Antibody variants against the MthK RCK domain

The target was the RCK N-terminal domain of the calcium-gated potassium channel MthK from Methanothermobacter thermautotrophicus: SRHVVICGWSESTLECLRELRGSEVFVLAEDENVRKKVLRSGANFVHGDPTRVSDLEKANVRGARAVIVDLESDSETIHCILGIRKIDESVRIIAEAERYENIEQLRMAGADQVIS

The starting antibody Fv, numbered sequentially along each chain: VH: EVQLLESGGGLVQPGGSLRLSCAASGFTLEDYIMSWVRQAPGKGLEWVSSIDEELGLTYYADSVKGRFTISRDNSKNTLYLQMNSLRAEDTAVYYCARIEVDDEDGPDALDVWGQGTTVTVSS VL: QAVLTQPASLSASPGASASLTCTLRSGFSVGYKNIYWYQQKPGSPPQYLLRYLSDSDKQQGSGVPSRFSGSKDASANAGILLISGLQSEDEADYYCMIWLVLDIVFGGGTKLTVL

Predicted structure:
């Protein structure tokens, strides 16, 4: 099976990793302070800005089984989704919306599934 | 003088239960990822379960999930494996092992192993 | 299908070299993985030998002779344990291992016989 990319890190990310047990996962985040937790889970850590295309390329979003986007704001999430779509038009994107009213915007940016 | 000593193995009928213990000496157990690894007679190594205090997680191989529970008692510096609904295929030597964790590189090798305790599941 | 595949057995002469392979299943890439190696002699628990990610990122286990070394064959998607200058005490079972997310995976093991 192909790998999964997670953009961002939150308290819920460990539960996401439980569901991804046995997978190859790359976590792309700006906060170097989460690196230890990522590596300790057996995932790969990629330091970078999820809203920059070059950093998304480093995180191996092309051809991934899925990209999970869990960023602090819906604005950042939209930029991330748009960046992923510049790299790969067909990869499955699962995004978390901070506000219910932004769900449609996330889908229009390219998310296949939006969670609130 | 880092050591791990397993105990609690024995003969048990299918469907039965058994609790394994692993006493650690020479280091503080909660500072490491601790694991159980088993080896059926004449077979290879199979990871069973791990516990990681820093992540607050326990995790299990699919073959034992729902039947086995890893835990520890930090005041006794002891790791446990509670095994329920035992099956013939659970027959193995069970090893307790310590995983060294590097702040820069994450979890590393299984660097310290116990001598193992034998579990036999037979009618 | 097994994530890691090792040949069941391998034989080599004293003083020669043995090359033990650990092949990752399609869908996993050897390039991203630390490959860990363990030696197990009859009646004893396994002992950690070494890990290899790259020539610049590798580790020899405590007390493990330098004639044990790791490498990778990217075209075969495999990790390799090289044992040079084989000695009779190198006769043992050898296991590879990798980390996956909340998961530890061992190969099936290779029984090395030193003739």
């Amino acid at each position: 099976s192909r790998h999964v990319v997670i953009c961002g890190w939150s308290e819920s990310t460990l539960e996401c990793l439980r569901e991804l047990r046995g997978s190859e996962v790359f976590v792309l985040a700006e906060d170097e302070n989460v690196r230890k937790k990522v590596l300790r889970s057996g995932a790969n850590f990629v330091h970078g800005d999820p809203t920059r295309v070059s950093d998304l390329e480093k995180a191996n979003v092309r051809g991934a089984r899925a990209v999970i986007v869990d960023l602090e704001s819906d604005s950042e999430t939209i930029h991330c989704i748009l960046g992923i779509r510049k790299i790969d038009e067909s990869v499955r994107i699962i995004a978390e919306a901070e506000r219910y009213e932004n769900i449609e915007q996330l889908r229009m940016a390219g998310a296949d599934q939006v969670i609130s | 003088e880092v050591q791990l000593l397993e105990s609690g193995g024995g003969l048990v009928q299918p469907g039965g239960s058994l609790r394994l213990s692993c006493a650690a000496s020479g280091f503080t157990l909660e500072d490491y990822i601790m694991s159980w690894v088993r080896q059926a007679p004449g077979k290879g190594l199979e990871w069973v379960s791990s516990i990681d205090e820093e992540l607050g997680l326990t995790y299990y191989a699919d073959s034992v999930k729902g039947r086995f529970t890893i835990s520890r008692d930090n005041s006794k510096n002891t790791l446990y494996l509670q095994m329920n609904s035992l099956r013939a295929e659970d027959t193995a030597v069970y090893y307790c092992a310590r995983i060294e964790v590097d702040d820069e590189d994450g979890p590393d090798a299984l660097d310290v192993w116990g001598q193992g305790t034998t579990v036999t599941v037979s009618s | 299908q097994a994530v890691l595949t090792q040949p069941a057995s391998l034989s080599a002469s004293p003083g020669a070299s043995a090359s033990l392979t650990c092949t990752l299943r399609s869908g996993f890439s050897v390039g991203y993985k630390n490959i860990y190696w363990y030696q197990q002699k009859p009646g004893s628990p396994p002992q950690y030998l070494l890990r290899y990610l790259s020539d610049s990122d590798k580790q020899q286990g405590s007390g493990v002779p330098s004639r044990f070394s790791g490498s990778k064959d990217a075209s075969a998607n495999a990790g390799i344990l090289l044992i040079s200058g084989l000695q009779s005490e190198d006769e043992a079972d050898y296991y590879c291992m990798i980390w996956l997310v909340l998961d530890i995976v061992f190969g099936g093991g290779t029984k090395l016989t030193v003739l």

All structures and binding outcomes described here were computed by a model, and none was measured.

1. With VH Asp103Trp + VH Glu104Trp + VL Gly27Asn in place, predicted binding was about the same as for the starting parent sequence, which was kept. VH Trp103 gave up a salt bridge to target Lys36. VH Trp104 kept the backbone hydrogen bond to target Arg35 and added packing there, while VL Asn27 reached target Arg2. Gains and losses may have cancelled.

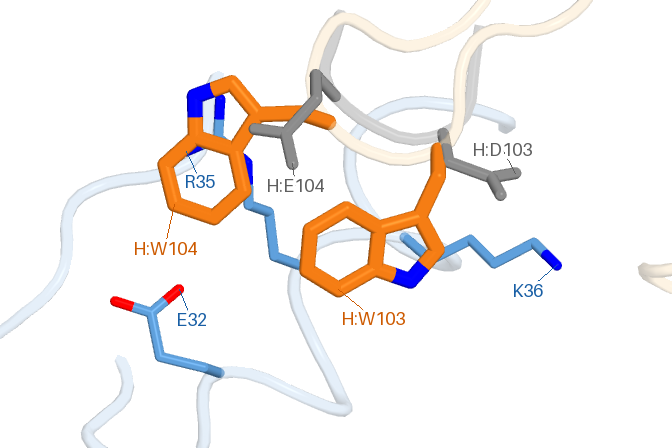
VH Glu104Trp + VH Asp103Trp beside target Glu32, Arg35 and Lys36, with old side chains gray, new ones orange and target residues blue. In every panel, a dashed line is a polar contact in that particular model; the text goes by what most predictions agree on, which may be fewer bonds.

2. As a result of VH Glu54Trp, predicted affinity decreased sharply. This CDR-H2 glutamate had lain against target Lys36 and Arg40, forming a salt bridge with the lysine. Tryptophan touched target Leu14 and Arg40 instead, and the bridge from VH Asp52 to Arg40 gave way to one from VH Glu53. A bulky neutral ring apparently suited this basic patch poorly.

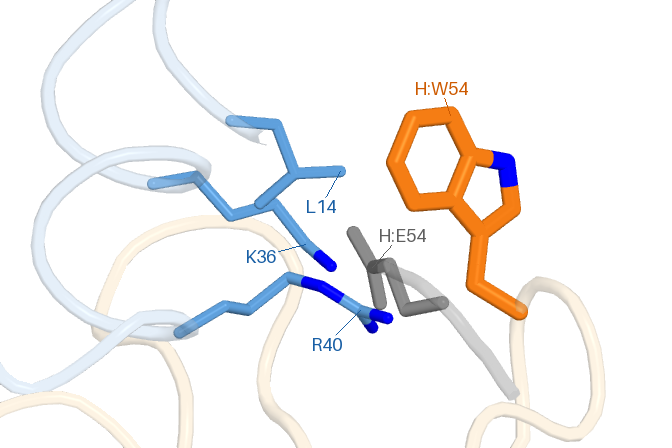
VH Glu54Trp with target Leu14, Lys36 and Arg40.

3. The modelled interface after VH Leu55Tyr was plausibly far less stable. Leucine had nestled against Lys37, Arg40 and Ser41 on a target helix, whereas tyrosine found no lasting contact. The binder shifted, and VH Asp52 and Glu54 lost their salt bridges, suggesting that the ring did not fit the leucine's place.

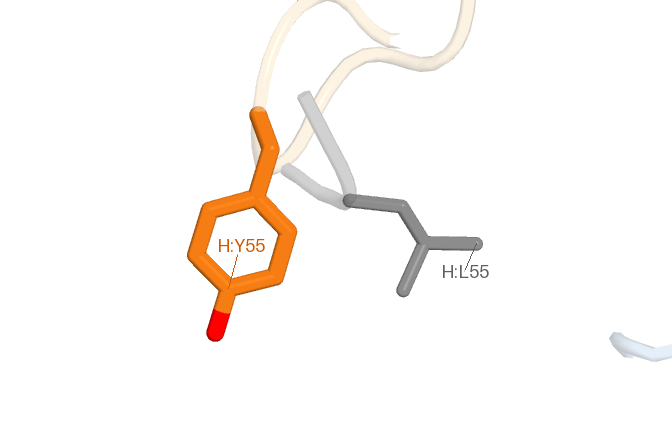
VH Leu55Tyr, with the old binder laid onto the new pose.

4. As long as VH Gly106Asp + VL Leu53Tyr was included, the binder was expected to fall far short of the parent sequence. The new CDR-H3 aspartate paired with target Arg35 and pressed on Leu39, but VH Val101 left target Arg40 and VH Asp103 lost its bridge to target Lys36. VL position 53 made no stable contact either way. Replacing a flexible glycine may have disturbed the loop, though either replacement could have been responsible.

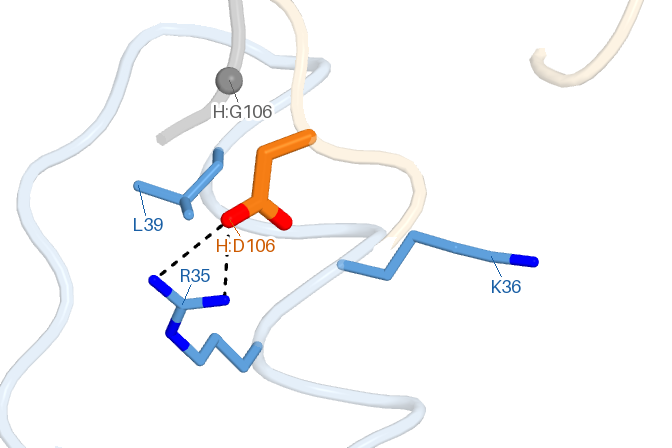
VH Gly106Asp with target Arg35, Lys36 and Leu39.

5. Seemingly, the VL Leu102Glu mutant's predicted affinity was far lower than that of the parent sequence. This CDR-L3 leucine had sat among target Leu17, Arg18, Arg21 and Ser41, with a backbone-to-backbone hydrogen bond to Ser41. The mutant could not be placed reliably, so its contacts were unknown. Burying a charge where a hydrophobic side chain had fitted was a likely cost.

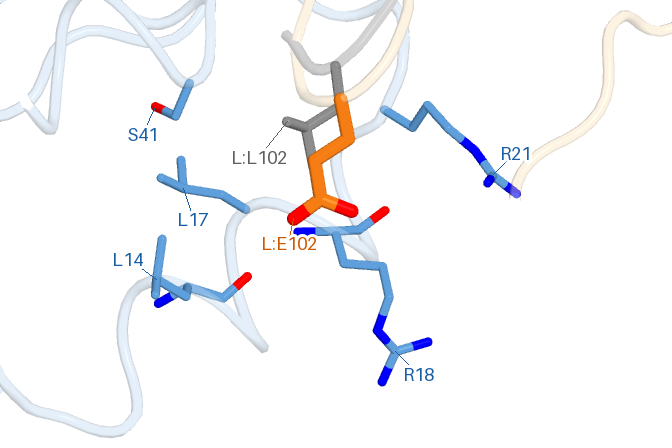
VL Leu102Glu with target Leu14, Leu17, Arg18, Arg21 and Ser41.

6. The VH Leu55Asp replacement was predicted to leave the antibody much less able to bind. An acid might seem a natural partner for target Lys37 and Arg40, but aspartate held neither, and the salt bridges of VH Asp52 and Glu54 disappeared again. Leucine's value probably lay in covering the hydrocarbon stems of those basic side chains.

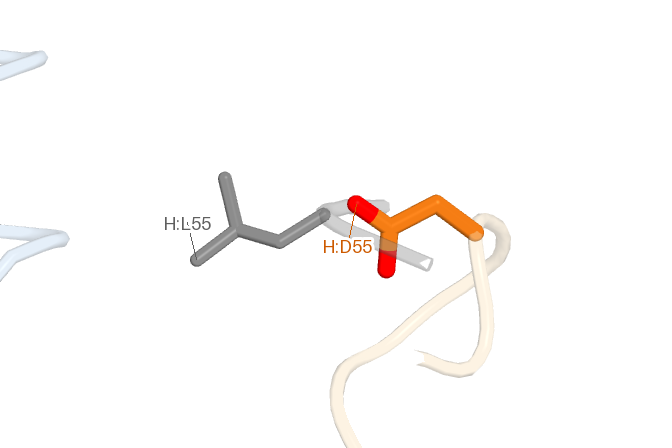
VH Leu55Asp, with the old binder superimposed on the new pose.

7. With VH Val101Glu in place, computed binding was much weaker than for the parent sequence. The CDR-H3 valine had rested against target Arg40, and glutamate exchanged that packing for a salt bridge to the same residue. The contacts alone did not explain the drop, but the new pairing may not have repaid the cost of stripping water from the acid.

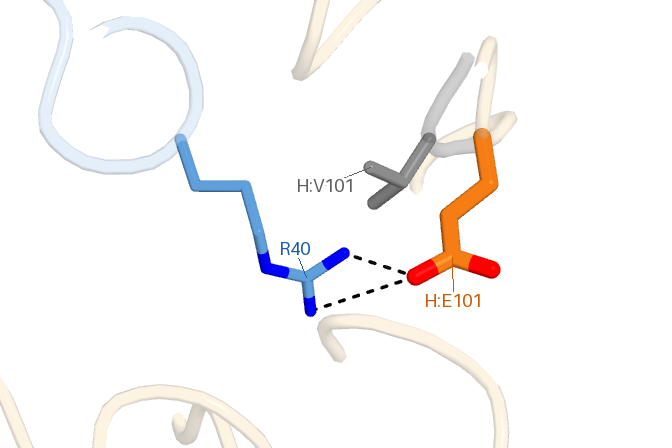
VH Val101Glu with target Arg40.

8. As a result of VH Leu55Gln, modelled affinity decreased. Glutamine kept none of leucine's hold on the target helix. The binder moved, bringing VH Tyr59 against target Arg18 and Arg21 while breaking the salt bridges of VH Asp52 and Glu54. The penalty was milder than with tyrosine or aspartate, but all three pointed to a need for leucine's shape and nonpolar surface.

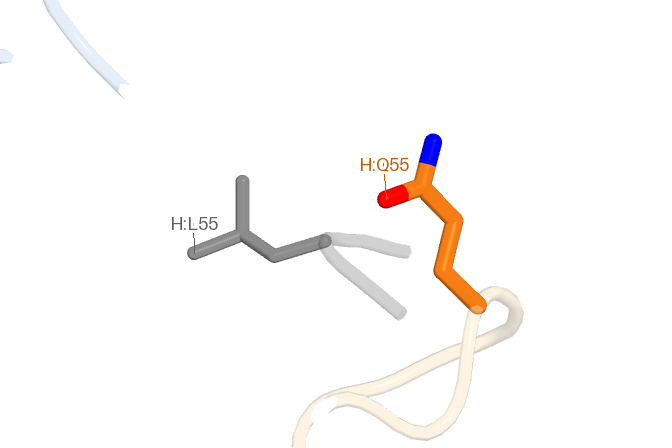
VH Leu55Gln, with the old binder overlaid on the new pose.

9. The predicted interface after VH Glu104Asp + VL Asp103Tyr was plausibly as stable as before, and the parent sequence stayed unchanged. VH Asp104 retained the backbone hydrogen bond to target Arg35 but approached the like-charged target Glu32. VL Tyr103 lost the salt bridge to target Arg21 while still lying against Arg21 and Gly22, hinting that packing there could do without the charge.

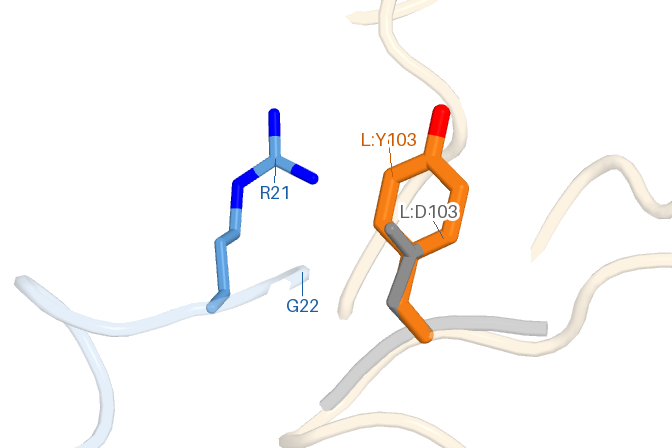
VL Asp103Tyr with target Arg21 and Gly22.

10. As long as it carried VH Leu57Trp, the binder was expected to slightly outbind the parent sequence. Leucine had only grazed target Leu14 and Arg18. The larger tryptophan settled against target Leu14 and Ser41, probably filling spare room beside CDR-H2, although VH Ile33 lost contact with target Arg40. This mutant became the parent sequence.

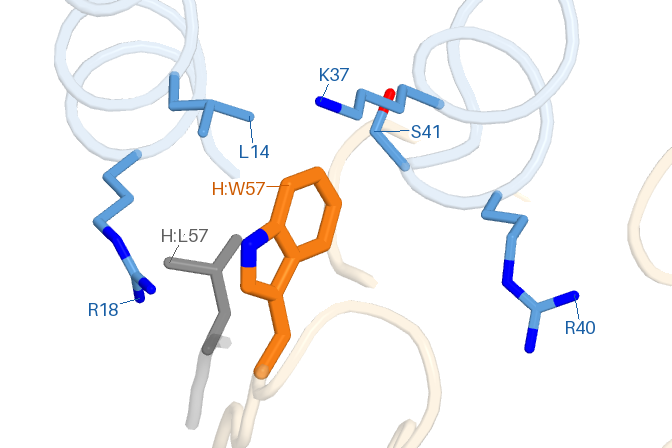
VH Leu57Trp with target Leu14, Arg18, Lys37, Arg40 and Ser41.

11. The VH Asp105Thr + VH Pro107Val + VH Asp108Pro mutant seemingly had lower computed affinity than the parent sequence. Pro107 had leaned on target Leu39 and Arg40, whereas Val107 and Pro108 merely brushed Leu39. Thr105 gained a backbone hydrogen bond to target Arg35, but VH Glu54 lost its bridge to target Lys36. Moving the proline may have reshaped CDR-H3 unfavorably.

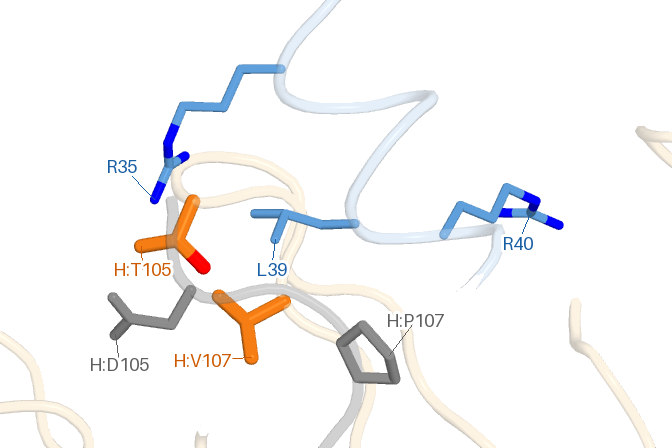
VH Pro107Val + VH Asp105Thr with target Arg35, Leu39 and Arg40.

12. The VH Trp57Ile + VL Leu53Tyr + VL Asp103Gly combination was predicted to leave the antibody far less able to bind. Ile57 contacted target Leu14 and Arg18, and Tyr53 again found no stable partner. Gly103 surrendered both the salt bridge to target Arg21 and the packing against Arg21 and Gly22. That loss was a plausible cause, although Tyr53 had also been present in mutant 4.

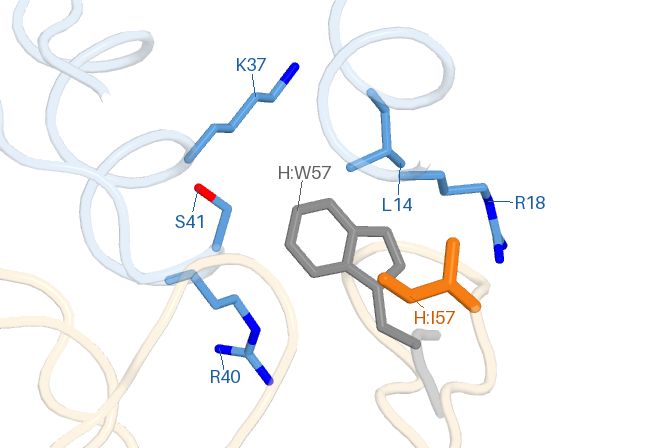
VH Trp57Ile with target Leu14, Arg18, Lys37, Arg40 and Ser41.

13. With VH Trp57Ile + VH Asp105Thr + VH Asp108Pro in place, predicted binding was stronger than for the parent sequence. Ile57 kept target Leu14 and traded Ser41 for Arg18, while VH Leu55 picked up Ser41 and VH Ile33 returned to target Arg40. Thr105 and Pro108 made no lasting contact, so any contribution may have come through loop shape or charge. Unlike mutant 11, this one retained VH Pro107, but no single replacement could be credited. All three were carried forward.

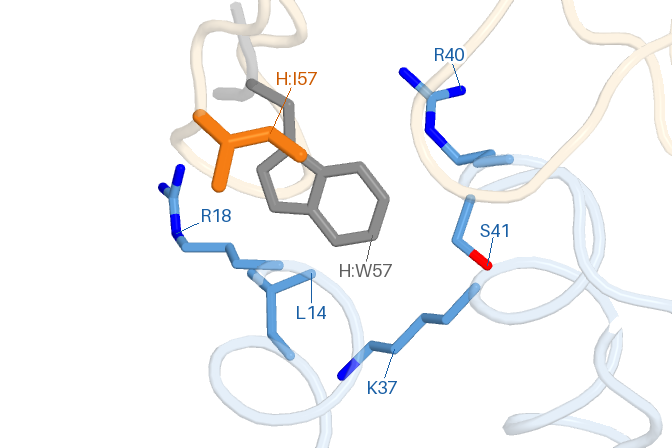
VH Trp57Ile beside target Leu14, Arg18, Lys37, Arg40 and Ser41.

14. As a result of VH Ile33Asp + VL Phe28Lys, computed affinity decreased steeply. In CDR-H1, Asp33 stayed against target Arg40 and added a salt bridge, as did VH Glu53, but VH Asp52 and Glu54 lost their bridges to that arginine. In CDR-L1, lysine only skimmed target Glu24, where phenylalanine had packed. Crowded acids, lost aromatic contact or both may have been responsible.

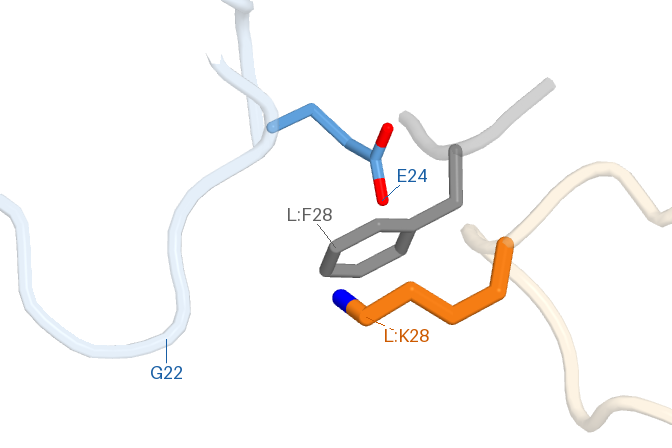
VL Phe28Lys with target Gly22 and Glu24.

15. The modelled interface after VL Lys33Gln + VL Trp99Phe was plausibly a little more stable. Lysine had hardly reached target Glu24, while glutamine lay against it and formed a hydrogen bond. Phe99 had less contact with target Gly42 than tryptophan had, and VH Val101 gained packing against target Lys36. The well-placed amide may have helped, though neither replacement was tried alone. Both entered the parent sequence.

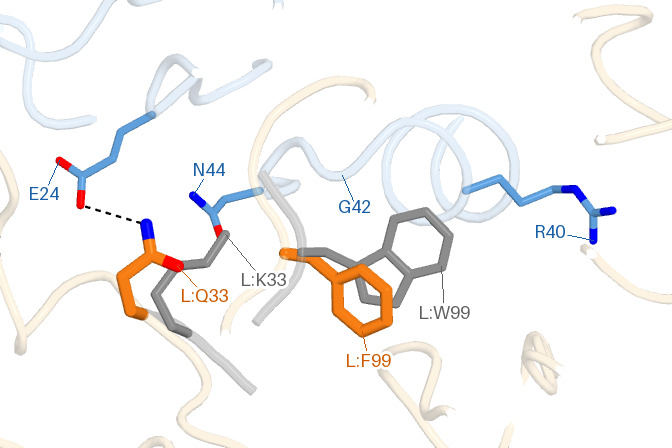
VL Lys33Gln + VL Trp99Phe with target Glu24, Arg40, Gly42 and Asn44.

16. As long as VL Gln33Lys + VL Asp103Asn was included, the binder was expected to underperform the parent sequence. Restoring lysine removed the hydrogen bond to target Glu24, and VL Phe28 also slipped off that residue. Asn103 lost the salt bridge to target Arg21 and kept only glancing contact with Arg21 and Gly22. Both replacements apparently loosened the grip on this target loop, and neither was kept.

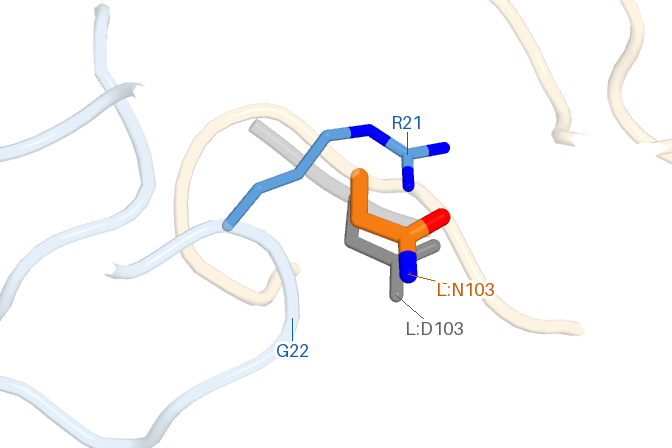
VL Asp103Asn with target Arg21 and Gly22.

The best design overall was mutant 15, predicted to bind far better than the start. It differed from the start by VH Leu57Ile + VH Asp105Thr + VH Asp108Pro + VL Lys33Gln + VL Trp99Phe, and its interface was modelled with confidence.

Its sequence was: VH: EVQLLESGGGLVQPGGSLRLSCAASGFTLEDYIMSWVRQAPGKGLEWVSSIDEELGITYYADSVKGRFTISRDNSKNTLYLQMNSLRAEDTAVYYCARIEVDDETGPPALDVWGQGTTVTVSS VL: QAVLTQPASLSASPGASASLTCTLRSGFSVGYQNIYWYQQKPGSPPQYLLRYLSDSDKQQGSGVPSRFSGSKDASANAGILLISGLQSEDEADYYCMIFLVLDIVFGGGTKLTVL

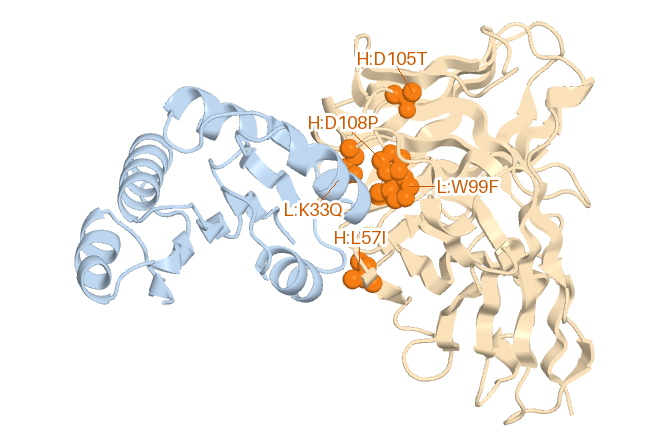
The whole final complex, with the target pale blue, the binder pale orange and side chains that differ from the start as orange spheres.

In VH, the predictions favored nonpolar packing around target Arg40, supported by selected acids. Ile33, Leu55 and Val101 supplied the aliphatic surface, Asp52 formed a salt bridge, and glutamate was much preferred to tryptophan at position 54. Ile57 covered target Leu14 and Arg18. The favored CDR-H3 kept Pro107 alongside Pro108, which met target Leu39 in the final model.

In VL, they favored a close fit to the target loop from Arg21 to Glu24. Hydrophobic Val101 and Leu102 combined packing with backbone hydrogen bonds to target Gly22, Ser23 and Ser41. Position 103 seemed to need a side chain that stayed against target Arg21, as aspartate and tyrosine did. Aromatic Phe28 and hydrogen-bonding Gln33 engaged target Glu24, and Tyr32 rested on target Phe26.

The predictions disfavored polar or aromatic replacements at VH 55 and acids in place of packed aliphatic side chains, as at VH 55, VH 101 and VL 102. Even beside this target's arginines, keeping snug nonpolar contact was favored over adding an opposite charge.